# A nanobody against a Rhizobium MurR/RpiR regulator

A site built from both helices and loops, with charged and apolar side chains intermingled, asks a binder to cover hydrophobic surface without stranding polar groups away from water. Here the site belongs to a MurR/RpiR family transcriptional regulator from an unclassified Rhizobium, and the binder is a 121-residue nanobody.

Target, possibly a single domain: MVRAQSRLCAPKDLEAFRQMIATRLLVFPDRSERVARLALDRPEAIAFGTLQSVARECAVANTTVFRAAQAAGFDGFADFRMMFIRHVRSRHKEK

Starting nanobody: QVQLVESGGGLVQAGGSLRLSCAASGFTFSVWRMEWYRQAPGKEREGLALISDTGHGTRYADSVKGRFTISRDNAKNTVYLQMNSLKPEDTAVYYCNVERPGDDDDYEQYWGQGTQVTVSA

Computed backbone of the complex, before any changes:
Amino acid sequence: MVRAQSRLCAPKDLEAFRQMIATRLLVFPDRSERVARLALDRPEAIAFGTLQSVARECAVANTTVFRAAQAAGFDGFADFRMMFIRHVRSRHKEK
Amino acid sequence: QVQLVESGGGLVQAGGSLRLSCAASGFTFSVWRMEWYRQAPGKEREGLALISDTGHGTRYADSVKGRFTISRDNAKNTVYLQMNSLKPEDTAVYYCNVERPGDDDDYEQYWGQGTQVTVSA
């Protein structure tokens, strides 16, 4: 059963993602927290990763990675990953 | 069992104000973020405001930012939506919502029955 997701919950960029976690607007329980921690520590691991590679690195099931993306306000991993791709692109342009 | 009951809706003229309440029971209210949504006829449900478990973090949709304020009273298990400068396009059914982790990595959403807000020109 796919849960309805508010567009309000989805952060627009990585800064918003960090801020929503810091202010407890986004909370990741159990194993999903490992995915959120990886995303904060090494956003390129998400940007250049796959569902499977991220799951492997976090030592979690593939479904956990998918659910972490949903907890962050995205429809799935691909939409979640796009935020990190945009972040990496913007840093290259600023160089 | 989780219950959310919205109240405070009604008919108001454009430019007016309303304060919505959502009374919560059946769960530990103080450790969960709360949200307000609305749904106008023929439209998809729209998220309006988020509030963190402590009440210190808030976030608003652009359409209501500056006009609507979310707050909570954890002693009363109640979340509020103060709506100022109301416009006819704010006419909708307003819902509060809590999203709780279920079993390992699963999430469950609970909704109230909604309260109607009608803003006349």
């Amino acid at each position: 059963m796919v849960r309805a997701q508010s567009r309000l919950c989805a952060p627009k960029d990585l800064e918003a993602f960090r801020q929503m976690i810091a202010t407890r607007l986004l909370v990741f329980p159990d194993r999903s927290e490992r995915v959120a921690r990886l995303a904060l520590d090494r956003p390129e691991a998400i940007a250049f990763g796959t569902l499977q590679s991220v799951a492997r690195e976090c030592a979690v099931a593939n479904t956990t990675v998918f659910r972490a993306a949903q907890a962050a306000g995205f429809d799935g991993f691909a939409d979640f990953r796009m935020m990190f791709i945009r972040h990496v692109r913007s840093r290259h342009k600023e160089k | 069992q989780v219950q959310l009951v919205e109240s405070g809706g009604g008919l108001v003229q454009a430019g007016g104000s309303l304060r919505l309440s959502c009374a919560a029971s059946g769960f530990t209210f103080s450790v969960w973020r709360m949200e307000w949504y609305r749904q106008a006829p023929g439209k998809e449900r729209e998220g309006l405001a988020l509030i963190s478990d402590t009440g210190h973090g808030t976030r608003y949709a652009d359409s209501v930012k500056g006009r609507f304020t979310i707050s909570r009273d954890n002693a009363k298990n109640t979340v509020y939506l103060q709506m100022n400068s109301l416009k006819p396009e704010d006419t909708a059914v307003y819902y509060c919502n809590v999203e709780r982790p279920g079993d390992d990595d699963d999430y469950e959403q609970y909704w109230g029955q909604g309260t109607q807000v009608t803003v006349s020109a």

Every structure and binding outcome described here is computed rather than measured. Each mutant is made from and compared with the incumbent, the best design so far. Numbering is sequential along each chain and follows no antibody scheme.

## D106L

In the binder's CDR3, D106 only grazes target R67. The prediction for D106L: far better binding. Leucine rests against target F66, while binder Y107 gains a backbone hydrogen bond to target Q70. Replacing a carboxylate with hydrocarbon probably suits the phenyl ring of F66, and the mutation is carried forward.

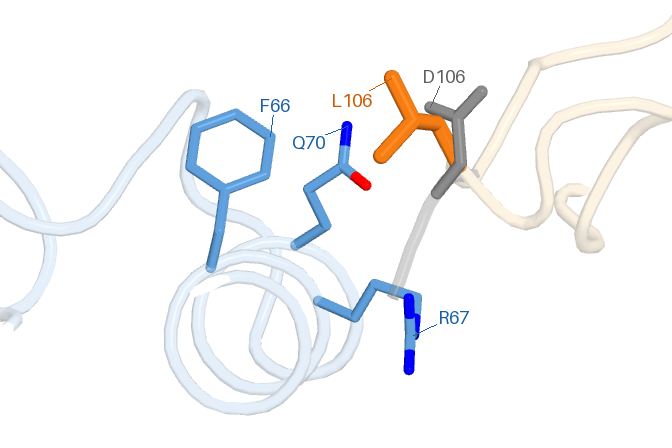
D106L near target F66, R67 and Q70, with the old binder laid onto the new pose, the old side chain gray, the new orange and target residues blue. Each close-up shows one of several predicted models, with close polar atoms joined by dashes; the text goes by what most predictions agree on, which may be fewer bonds.

## Y107V

Besides making that hydrogen bond, Y107 in CDR3 lies against target Q70 and A71. What Y107V does to predicted binding is weaken it. Valine holds no steady contact, and binder L106 leaves target F66, suggesting that the larger side chain helps seat the loop.

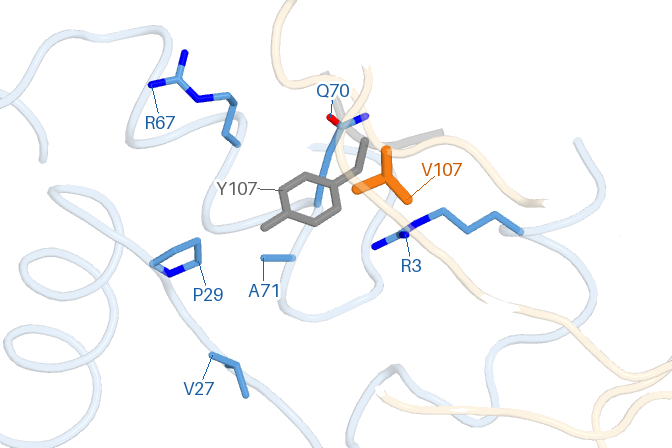
Y107V near target P29, Q70 and A71.

## L50A/T54D/E99N/D105Y

In CDR2, L50 contacts target L8 and C9, and T54 brushes target R24. In CDR3, E99 forms salt bridges with target R3 and R7, and D105 skims target R67. In the models, the combination appears to boost binding, and it becomes the incumbent.

D54 gains a salt bridge with R24, and N99 hydrogen-bonds to the backbone of target Q70, while A50 and Y105 touch only lightly. The new polar bonds may outweigh the losses, but no single mutation can be credited.

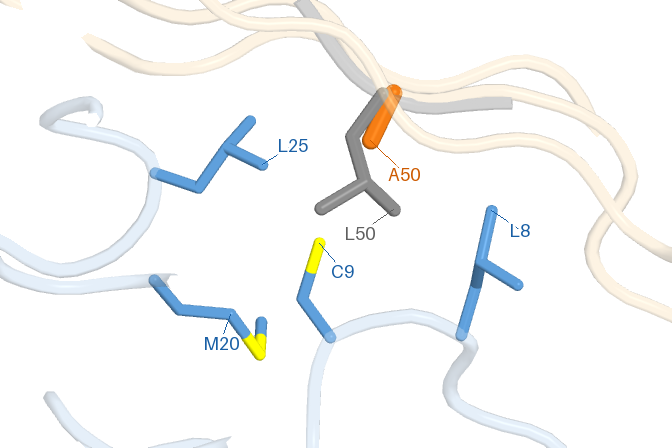
L50A near target L8, C9, M20 and L25.

## L48D/D53Q/D54K/N99H

Framework L48 grazes target L8, CDR2 residues D53 and D54 pair with target R24, and N99 bonds to the target backbone at Q70. With these mutations in place, the binder is predicted to underperform the incumbent. The salt bridges and hydrogen bond vanish, while D48 remains peripheral. Removing the acids around R24 is a plausible cause, though not an isolated one.

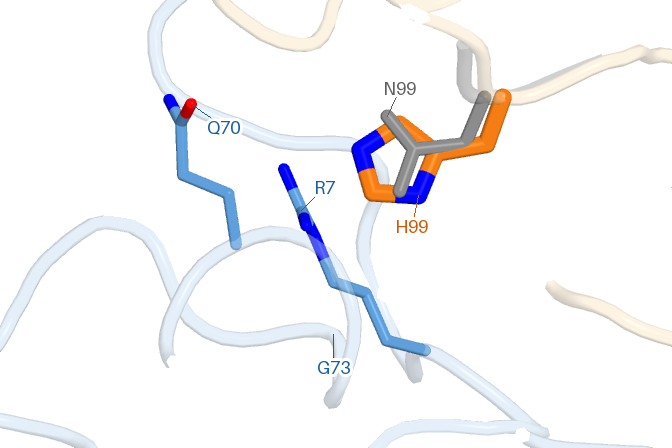
N99H near target R7, Q70 and G73.

## Y107K

Binder Y107 covers target Q70 and A71. With the incumbent as the baseline, Y107K greatly lowers predicted affinity. Lysine still touches Q70 and pairs with target D75, but approaches the positive target R7, and binder D54 and N99 lose their bonds. The new salt bridge apparently cannot repay the repulsion and the missing ring.

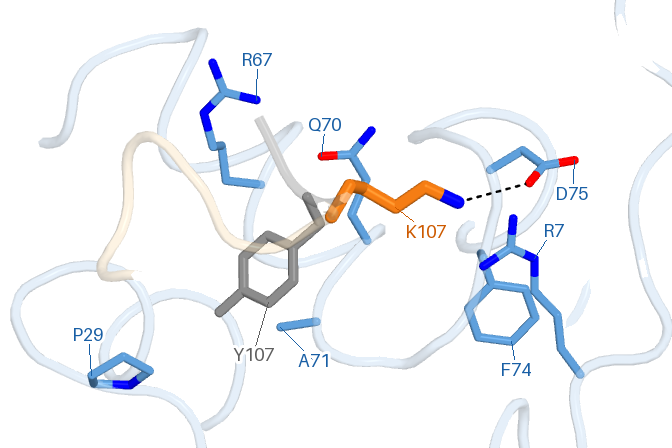
Y107K near target R7, Q70, A71 and D75.

## A49G

Framework A49 makes marginal contact with target L8. The computed verdict on A49G: worse. Glycine has no steady partner, and binder R59 loses both its hydrogen bond and its packing with L8. Added flexibility may unsettle the strand leading into CDR2.

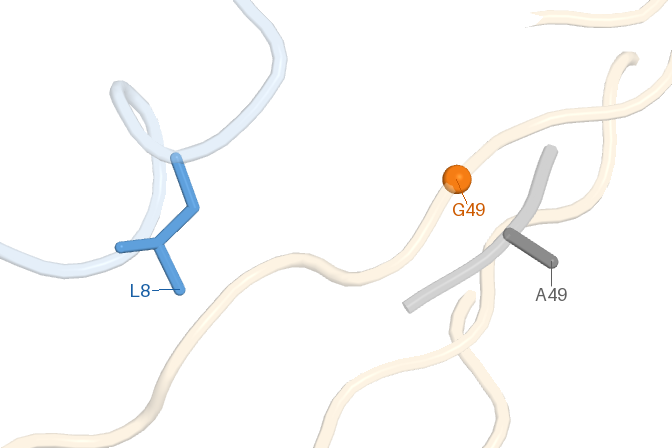
A49G near target L8.

## Q109Y

Q109 in CDR3 skims target R3 and R7. What Q109Y does to modelled binding is leave it about as is, so the incumbent stays. Tyrosine leans on R7, but binder N99 loses its bond to target Q70, and the effects may cancel.

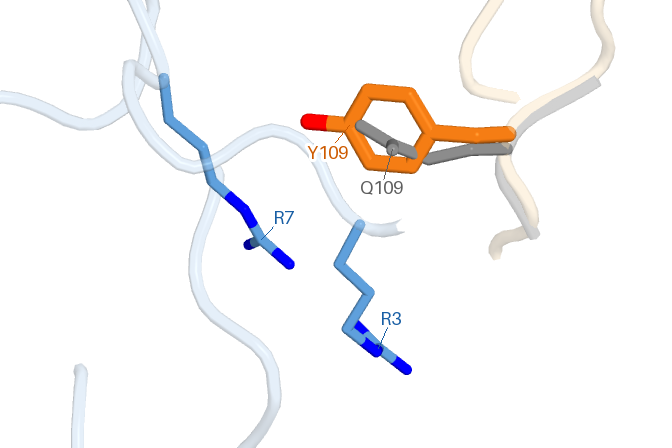
Q109Y near target R3 and R7.

## L48R

Framework L48 sits at the fringe of target L8. According to the predictions, L48R appears to boost binding, and it is carried forward. Arginine also scarcely meets L8, but binder framework residues Y37, R45 and W111 now gather against target V2. The benefit seems indirect, and the contacts of R48 itself do not explain it.

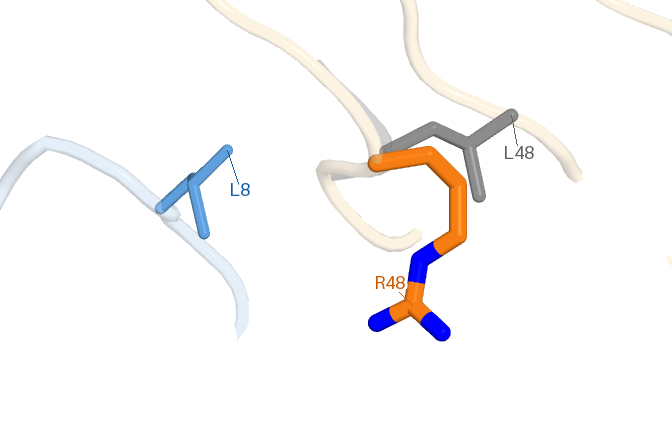
L48R near target L8.

## E46T/I51Y/D53E/L106G

Framework E46 and CDR2 residue I51 brush target S6 and L25, respectively. D53 pairs with target R24, and L106 meets target F66. With all four mutations in place, the binder is expected to fall far short of the incumbent. It cannot be placed reliably on the target. Loss of the leucine or crowding by tyrosine could contribute, but their effects are inseparable.

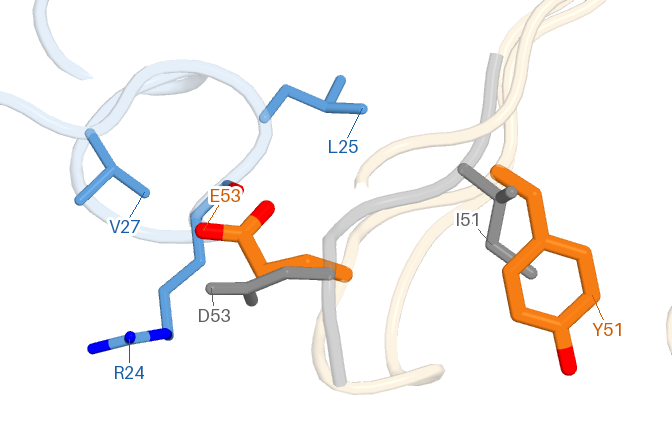
D53E and I51Y with target R24, L25 and V27.

## D53E/L106I/Y107F/Q109W

Binder D53, L106 and Y107 engage target R24, F66 and Q70 respectively, while Q109 grazes target V2 and R7. Relative to the incumbent, this mutant sharply lowers computed affinity. E53 and F107 preserve their predecessors' contacts and W109 lies against R7, but I106 hardly reaches F66 and the framework releases V2. Those apolar losses may matter most, although the responsible mutation is unknown.

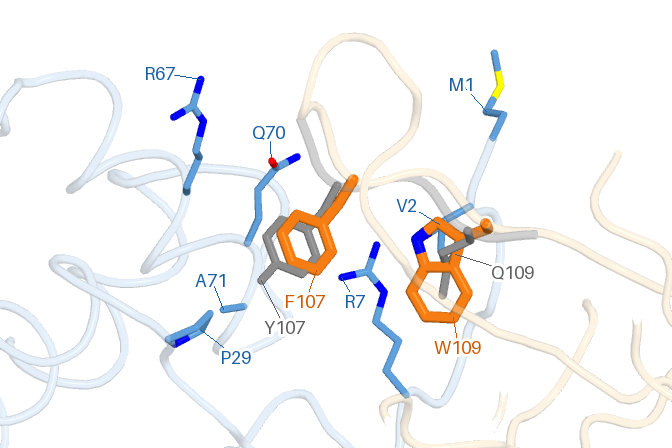
Y107F and Q109W near target V2, R7, Q70 and A71.

## Y107R

Binder Y107 rests on target Q70 and A71, with a backbone hydrogen bond to Q70. The modelled result for Y107R: worse. Arginine keeps the packing but loses the bond, and framework contacts shift from target V2 toward A4, Q5 and S6. Like valine and lysine, it seems unable to reproduce the ring's fit.

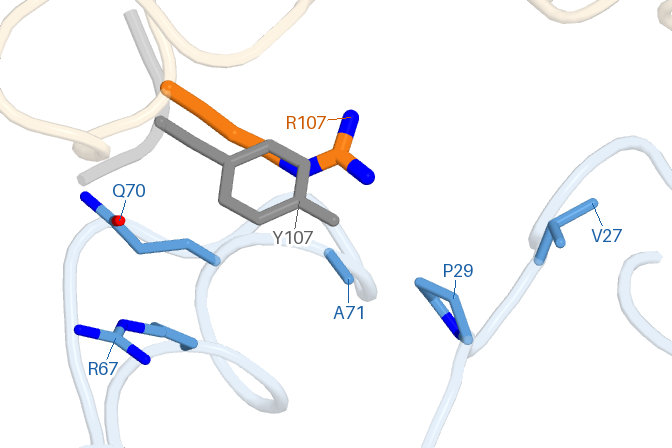
Y107R near target R67, Q70 and A71.

## I51L

I51 in CDR2 has only glancing contact with target L25. What I51L does to predicted binding is weaken it greatly. Leucine is equally peripheral, yet binder R45, R59 and L106 lose target V2, L25 and F66, respectively, while binder P101 gains target V27 and P29. Isoleucine's branching may support the nanobody's own shape.

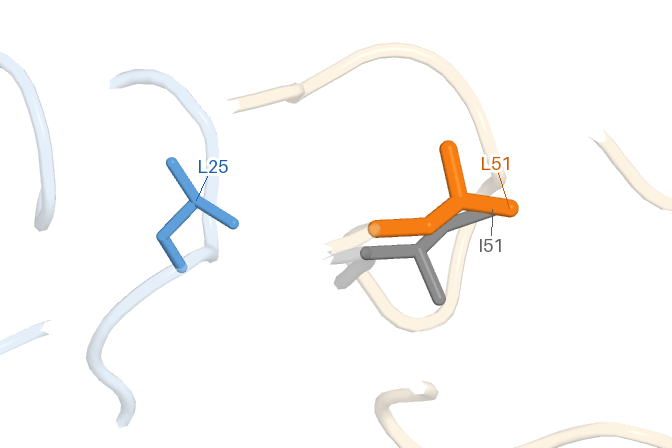
I51L near target L25.

## R48P/A50K/S52T/Y107K

Binder R48 and A50 skim target L8, S52 nestles against target R24 and L25, and Y107 covers target Q70 and A71. In the models, the combination appears to compromise binding severely. No dependable bound arrangement emerges. Y107K was already damaging alone, and proline in a framework strand may add strain.

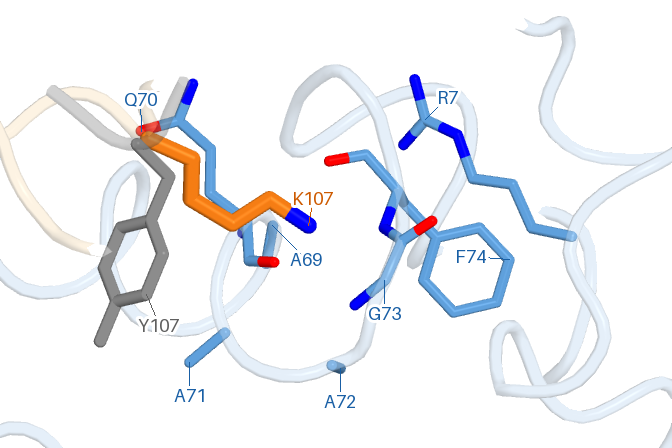
Y107K near target R7, Q70 and A71, with the mutant laid onto the earlier design's pose.

## Y105R

Y105 in CDR3 lightly touches target R67. With Y105R in place, the binder is predicted to roughly match the incumbent, which is retained. Arginine lies alongside R67, where closer packing may be offset by like-charge repulsion.

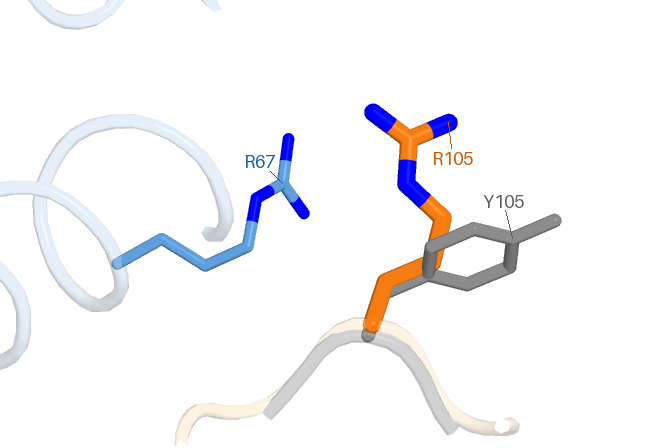
Y105R near target R67.

## Q109E

Binder Q109 borders target V2 and R7. Q109E keeps expected affinity near the incumbent's baseline and is not adopted. Glutamate forms a salt bridge with R7, which perhaps only repays the cost of stripping water from the charges.

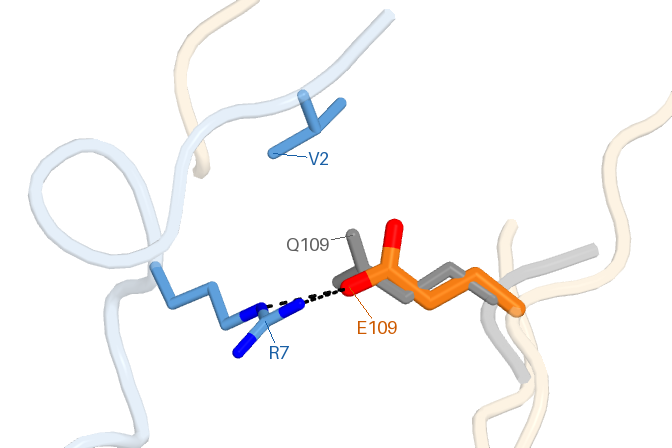
Q109E near target V2 and R7.

## S52L

S52 in CDR2 fits against target R24 and L25. The prediction for S52L: far worse. The complex is too uncertain to assign contacts, but leucine is probably too bulky for the space serine occupies.

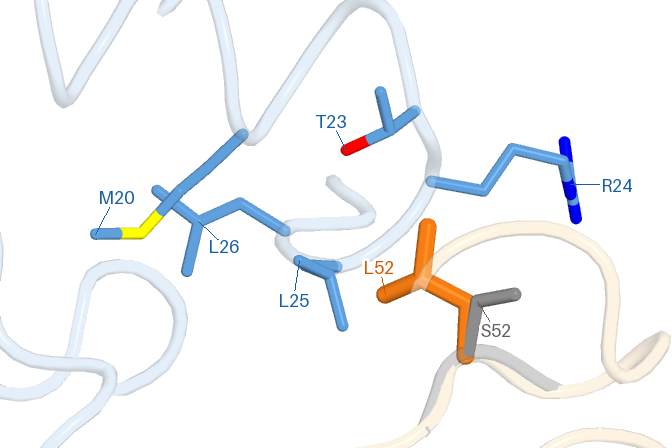
S52L near target R24 and L25, with the mutant laid onto the earlier design's pose.

## G47Y

Framework G47 shares a backbone-to-backbone hydrogen bond with target S6. What G47Y does to computed binding is weaken it markedly. Tyrosine contacts target L8 and C9, but the S6 bond disappears, as do binder R59's bond to L8 and much of the hold on target V2. The ring likely pushes this target segment out of position.

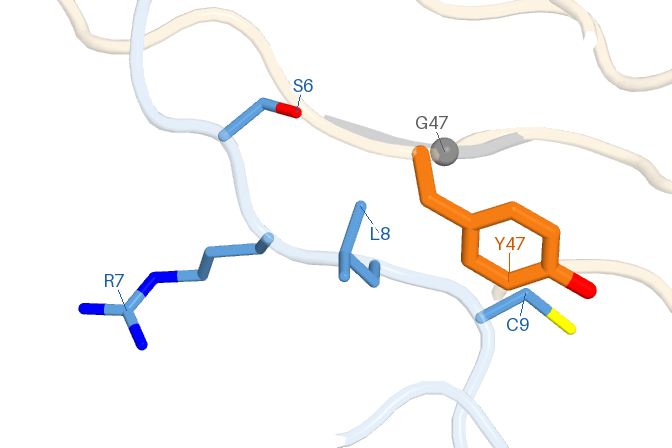
G47Y near target S6, R7, L8 and C9.

## G47R

Binder G47 meets the backbone of target S6 with no side chain to accommodate. As modelled, G47R appears to compromise binding severely. No trustworthy placement results, consistent with a lack of room here.

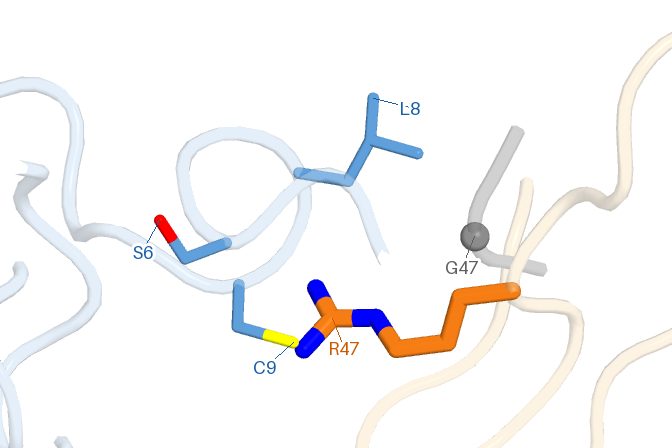
G47R with target S6, L8 and C9.

## G47Q/I51V/D54S/Y107W

Binder G47 bonds to target S6, I51 grazes target L25, D54 pairs with target R24, and Y107 covers target Q70 and A71. With these mutations in place, the binder is predicted to trail the incumbent by a wide margin. Q47 bonds to the target backbone at L8 and C9, and W107 extends to target P29 and R67, but the S6 bond, D54's salt bridge and much of the packing around target V2 are lost. The other G47 mutants make the glycine's removal a likely contributor.

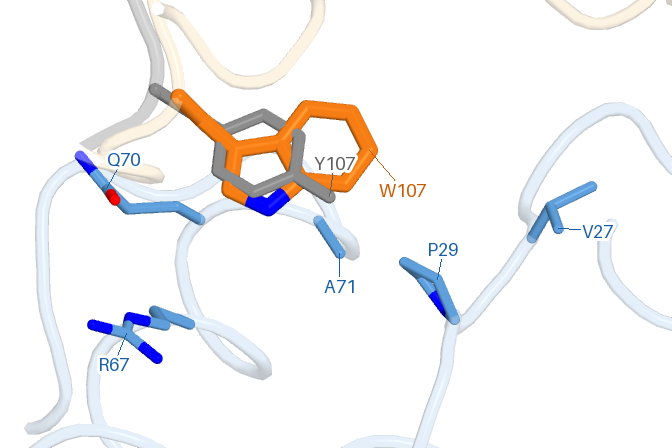
Y107W near target P29, R67, Q70 and A71.

## L48R/L50A/T54D/E99N/D105Y/D106L

The best design overall carries these six mutations. It is predicted to bind far better than the starting nanobody, and its interface is modelled with confidence.

Final sequence: QVQLVESGGGLVQAGGSLRLSCAASGFTFSVWRMEWYRQAPGKEREGRAAISDDGHGTRYADSVKGRFTISRDNAKNTVYLQMNSLKPEDTAVYYCNVNRPGDDYLYEQYWGQGTQVTVSA

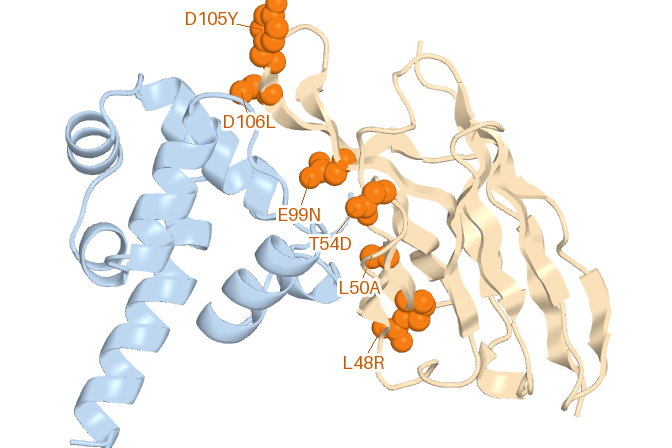
The whole final complex, with the target pale blue, the binder pale orange and side chains that differ from the start as orange spheres.

In CDR3, the predictions favor leucine at 106 against target F66 and tyrosine at 107 over target Q70 and A71. In CDR2, they favor a small serine at 52 and aspartates at 53 and 54 facing target R24, although neither acid is tested alone. Binder R33 and R59 combine packing with hydrogen bonds to the target backbone at L25 and L8, respectively. In the framework, they favor glycine at 47 beside target S6, and arginine at 48, which accompanies the packing of binder Y37, R45 and W111 around target V2.

The predictions disfavor bulk at binder positions 47 and 52, valine or a positive charge at 107, and even the modest changes A49G and I51L. Positions 105 and 109 tolerate the single substitutions tried, but extra contacts there bring no predicted gain.